Interviewer: The target is amicyanin from Hyphomicrobiales: MRIACEGRLGLVGLGLLLSVLPTEAATIEVTIEKLEFKPAVINATAGDTIRWVNKDIMAHTATADGRFDVVIQPHQSASTAVSKAGAVDYYCRFHPNMRGRLEVAE

The starting minibinder is: QTKQEMLAEAARELRRKHPSGEARKSIEEMLKLIQQIIEKYPGLTKDDLEVLLQAVALSAGDPELMRQTKELFKAMLAQ

Designer: Every structure and binding effect discussed here is predicted by computation, and none is measured.

Interviewer: How does the binder fare with p.Leu58Lys in helix 3 and p.Phe73Ile in helix 4?

Designer: Predicted affinity falls. In the starting design, our template, Leu58 rests against target Asn97 and Phe73 against target Met58. The mutant has no reliable placement, so lost nonpolar packing is only a possible cause, and neither substitution can be singled out.

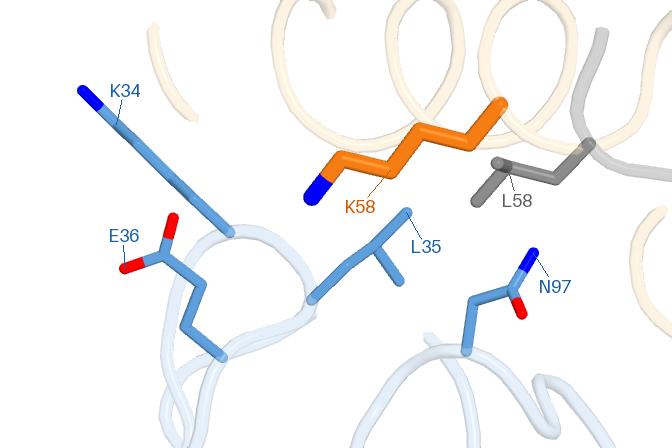
Binder p.Leu58Lys is shown near target Leu35 and Asn97, with the old side chain gray, the new one orange and target residues blue. These views use one predicted model apiece and draw its polar contacts as dashes; some don't hold up in repeat predictions, and the text doesn't count them.

Interviewer: What about p.Val51Lys with p.Leu65Phe?

Designer: The pair is strongly disfavored by the calculation. Val51, in helix 3, contacts target Lys34, Leu35, Asp56 and Met58, while Leu65, in helix 4, meets target Pro96. The new contacts are uncertain, but a long, charged lysine may fit poorly in valine's place, and phenylalanine adds bulk.

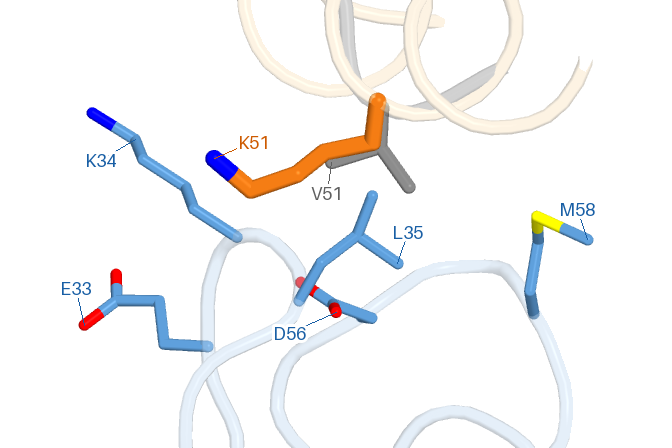
Binder p.Val51Lys is overlaid on the template's pose beside target Lys34, Leu35, Asp56 and Met58.

Interviewer: And p.Asp48Tyr together with p.Phe73Trp?

Designer: Predicted affinity falls sharply. Asp48, in helix 3, lies against target Ile57, and Phe73 against the neighboring Met58. Two larger side chains might crowd this target loop, though there is no dependable model of the complex to confirm it.

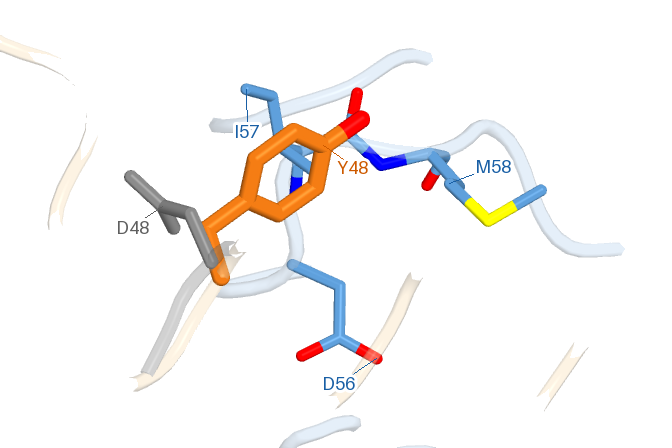
Binder p.Asp48Tyr is superimposed on the template's pose near target Asp56, Ile57 and Met58.

Interviewer: What does p.Leu65Glu do alone?

Designer: Predicted affinity is essentially unchanged, so the template stays. Glutamate touches target Pro96 as leucine does, perhaps through its methylene groups. Elsewhere, binder Leu58 gains contact with target Leu35, and binder Asp47 loses its packing against target Lys34.

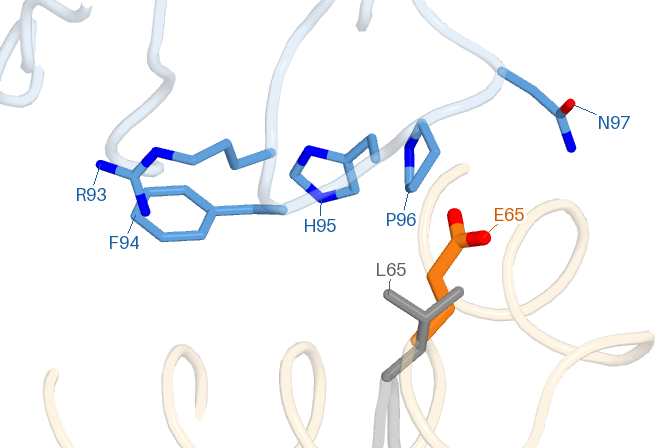
Binder p.Leu65Glu appears beside the target loop from Arg93 to Asn97.

Interviewer: How about p.Ala55Leu plus p.Leu72Trp?

Designer: This mutant underperforms badly in silico. Ala55 in helix 3 and Leu72 in helix 4 both touch target Met58, and Leu72 also meets target Phe94. The mutant cannot be positioned with confidence. Both replacements are hydrophobic, so their size is the likelier problem.

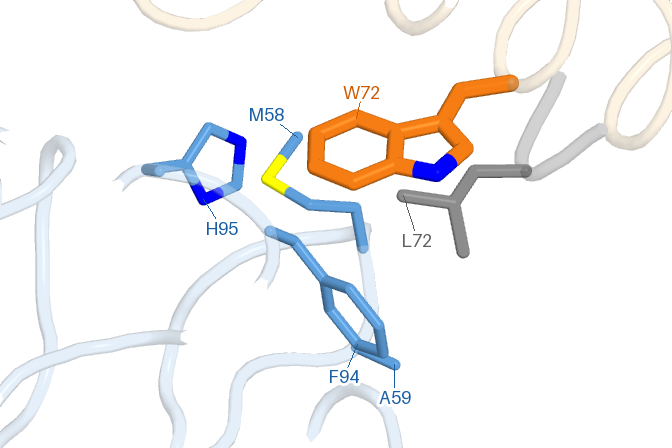
Binder p.Leu72Trp is drawn with target Met58, Ala59, Phe94 and His95.

Interviewer: What happens with p.Leu52Gly?

Designer: It is predicted to impair binding severely. Leu52 reaches from helix 3 to target Ile57 and Met58, and no trustworthy complex emerges without it. Glycine removes the side chain covering that hydrophobic pair and may also loosen the helix.

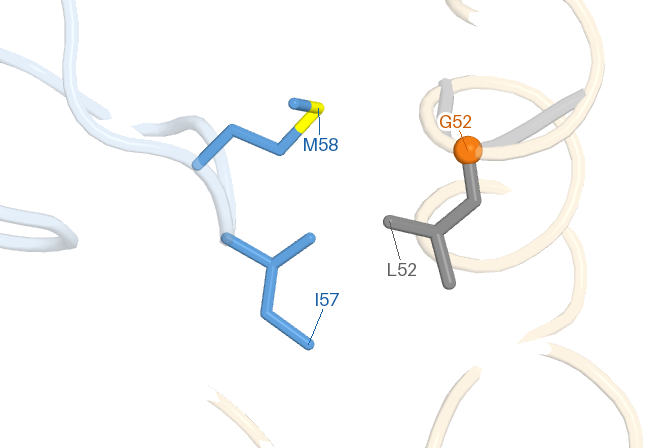
Binder p.Leu52Gly is laid onto the template's pose next to target Ile57 and Met58.

Interviewer: And p.Asp48Asn combined with p.Leu72Tyr?

Designer: The calculation heavily disfavors it. One substitution removes a charge beside target Ile57, and the other puts a hydroxyl-bearing ring where leucine meets target Met58 and Phe94. The bound arrangement is unresolved, so contacts cannot apportion the loss.

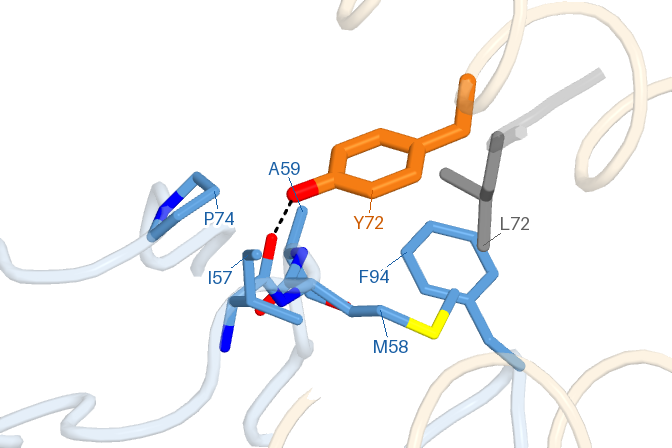
Binder p.Leu72Tyr is shown among target Ile57, Met58, Pro74 and Phe94.

Interviewer: What comes of p.Thr69Gln in helix 4?

Designer: Predicted affinity rises greatly, and this mutant becomes the template. Threonine makes no consistent target contact, whereas glutamine hydrogen-bonds to target His95, presumably because its longer side chain spans the gap. The gain comes even though binder Val51 loses contact with target Asp56 and Met58, and binder Leu72 with that same methionine.

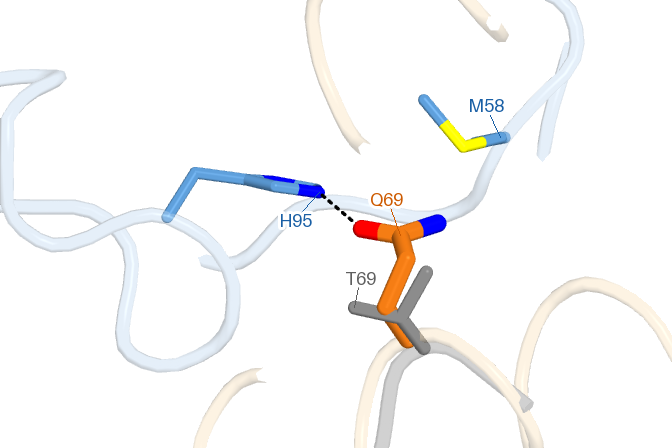
Binder p.Thr69Gln appears with target Met58 and His95.

Interviewer: On that template, how do p.Gln54Lys and p.Leu72Met do?

Designer: They come out about level in silico and are not kept. Like glutamine, Lys54 in helix 3 touches target Leu35, but it adds a salt bridge to target Glu36 and a hydrogen bond to the backbone of target Lys34. Met72 retains target Phe94 and adds target Met58 and Ala59. These richer contacts do not explain the flat result.

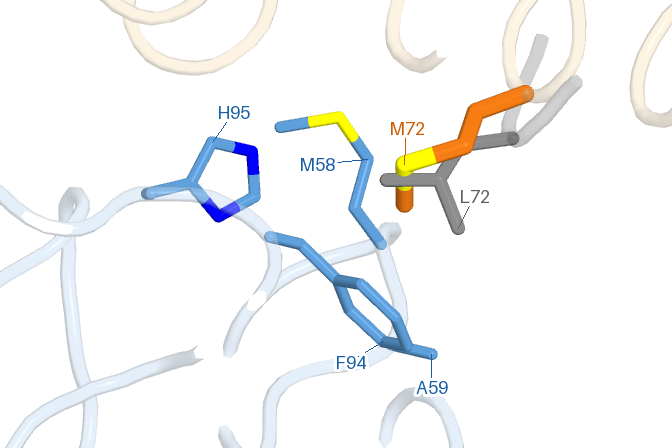
Binder p.Leu72Met is drawn beside target Met58, Ala59 and Phe94.

Interviewer: What is the effect of p.Ala55Arg?

Designer: Predicted affinity falls steeply. Alanine's methyl group sits against target Met58, probably with little room for a long, charged replacement. That remains an inference, since the mutant's placement is unreliable.

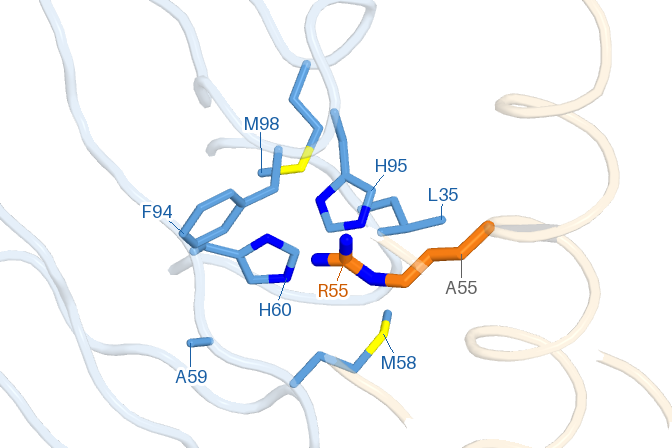
Binder p.Ala55Arg is overlaid on the template's pose amid target Leu35, Met58, Phe94 and His95.

Interviewer: And p.Gln68Leu, in helix 4?

Designer: The calculation is indifferent, so Gln68 stays. Glutamine only grazes target Arg93 and Phe94, and leucine just brushes the latter. Such marginal contact may leave little to gain or lose.

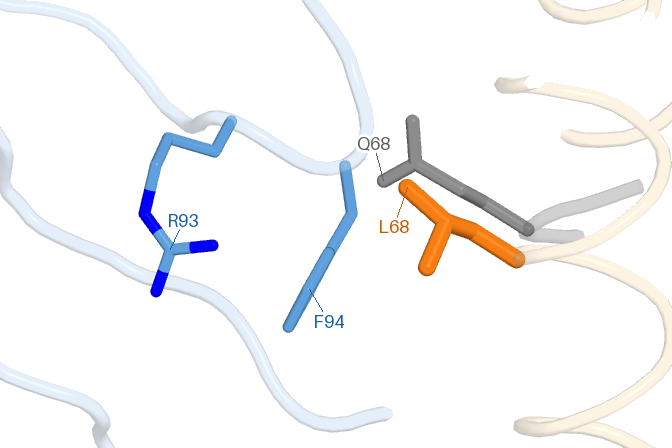
Binder p.Gln68Leu is shown by target Arg93 and Phe94.

Interviewer: What about p.Leu58Glu alongside p.Leu72Gly?

Designer: Together they are predicted to impair binding greatly. Binder position 58 skims target Leu35 and Asn97 with either side chain, while Gly72 gives up leucine's contact with target Phe94. Lost hydrophobic packing is a plausible cause, but the new charge could also contribute.

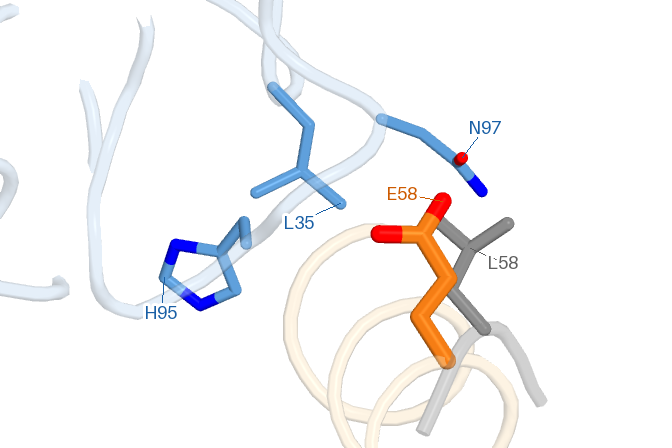
Binder p.Leu58Glu appears near target Leu35, His95 and Asn97.

Interviewer: How does p.Leu72Tyr behave by itself?

Designer: It underperforms the template in silico by a wide margin. Leucine's contact with target Phe94 gives way to an uncertain pose. Here tyrosine alone accounts for the loss, perhaps because its rigid ring and polar tip fit poorly where leucine or flexible methionine can settle.

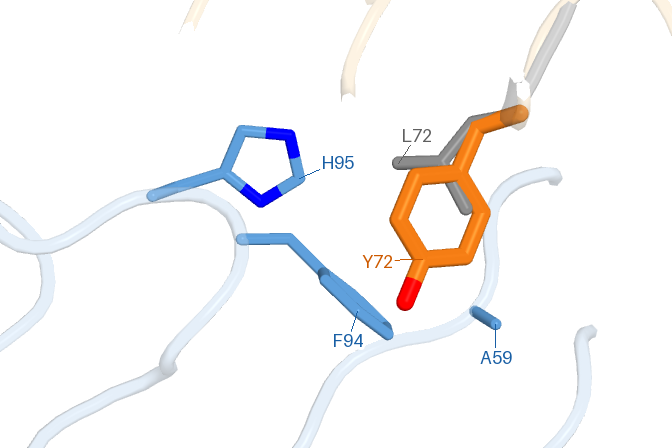
Binder p.Leu72Tyr is superimposed on the template's pose with target Ala59, Phe94 and His95.

Interviewer: What do p.Gln54Lys and p.Ser59Tyr give, both in helix 3?

Designer: They are predicted to improve binding, and both enter the template. Lys54 again adds bonds to target Glu36 and the Lys34 backbone. Ser59 has no lasting contact, but Tyr59 lies along target His95, Pro96 and Asn97 and hydrogen-bonds to the last. Binder Glu50 also gains a salt bridge with target Lys34. The earlier Lys54 mutant's level result hints that tyrosine matters, though neither substitution is tested alone.

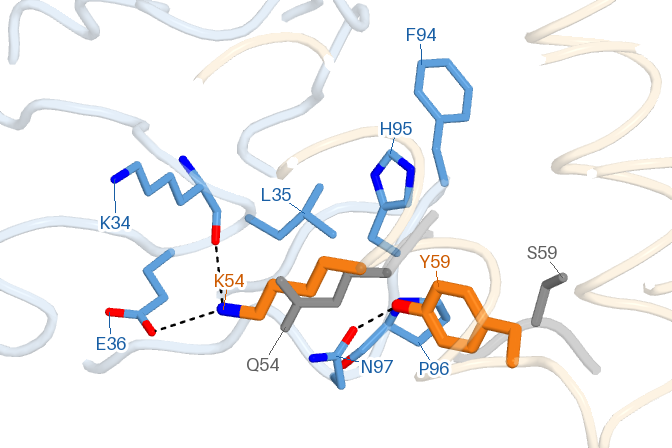
Binder p.Gln54Lys and p.Ser59Tyr are shown with target Lys34 to Glu36 and Phe94 to Asn97.

Interviewer: And p.Leu65Glu with p.Met76Val, both in helix 4?

Designer: This mutant is favored by the calculation and becomes the template. Glu65 keeps the contact with target Pro96, and Val76 the one with target Ile57. Binder Gln68 gains hydrogen bonds to the backbone of target Arg93 and Phe94, while target Met58 loses some packing. The shorter valine may let the helix settle differently, but Glu65, neutral on the starting design, could contribute here.

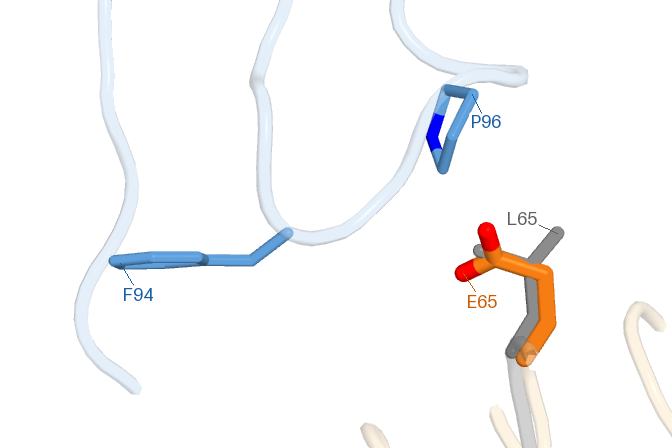
Binder p.Leu65Glu is drawn next to target Phe94 and Pro96.

Interviewer: How about p.Asp48Glu with p.Lys54Glu?

Designer: Predicted affinity falls a long way. Glu48 still touches target Ile57 and adds a hydrogen bond to target His75. Glu54 stays against target Leu35 but loses the bonds to target Glu36 and the Lys34 backbone. Repulsion from Glu36 is a reasonable explanation, although the two substitutions are not separated.

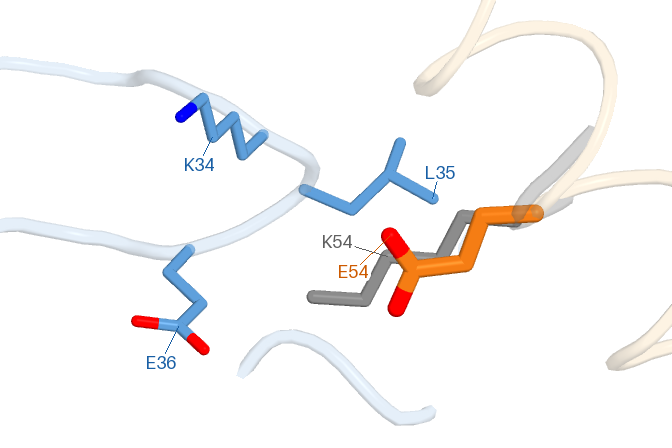
Binder p.Lys54Glu appears beside target Lys34, Leu35 and Glu36.

Interviewer: What happens with p.Gln69Asn and p.Leu72Ser?

Designer: They are strongly disfavored by the calculation. Like Gln69 in this template, Asn69 hydrogen-bonds to target His95 and the Phe94 backbone. Ser72 still touches target Phe94 and adds a bond to the backbone of target Ala59. Yet binder Asp47 loses its salt bridge to target Lys34, so the shorter side chains may keep their partners by shifting the binder.

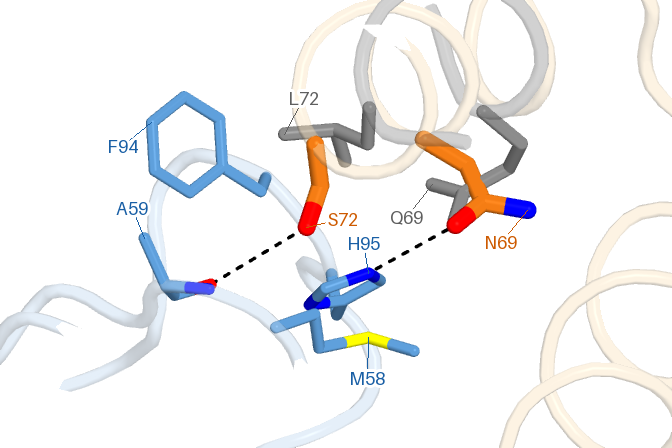
Binder p.Gln69Asn and p.Leu72Ser are shown with target Met58, Ala59, Phe94 and His95.

Interviewer: Which design is best overall?

Designer: The one carrying p.Gln54Lys, p.Ser59Tyr, p.Leu65Glu, p.Thr69Gln and p.Met76Val, which far outperforms the start in silico and has a confidently modelled interface.

Its sequence is: QTKQEMLAEAARELRRKHPSGEARKSIEEMLKLIQQIIEKYPGLTKDDLEVLLKAVALYAGDPEEMRQQKELFKAVLAQ

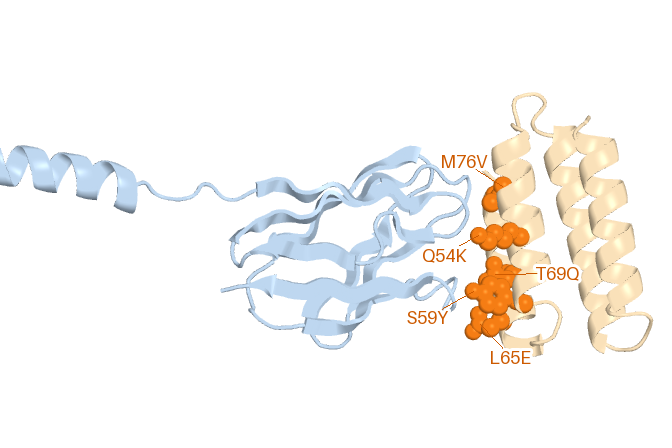
The whole final complex shows the target in pale blue and the binder in pale orange, with side chains that differ from the start as orange spheres.

Interviewer: What does this target want from a binder?

Designer: The predictions favor a closely fitted hydrophobic center, with binder Leu52, Phe73 and Val76 covering target Ile57 and Met58, Val51 against target Leu35, and Leu72 against target Phe94. Binder position 55 appears to need a small side chain.

Around that center, they favor polar groups with enough reach. The clearest case is binder Gln69 bonding to target His95, joined on that loop by binder Tyr59 and Gln68. Charges are complementary, with binder Asp47 and Glu50 facing target Lys34, and binder Lys54 facing target Glu36. Binder position 65 accepts leucine or glutamate.

They disfavor glycine at binder position 52, arginine at 55 and tyrosine at 72. Paired substitutions also caution, less conclusively, against lysine at 51, an acid at 54, replacing Phe73, and very small or very bulky residues at 72. Extra contacts alone do not ensure higher predicted affinity.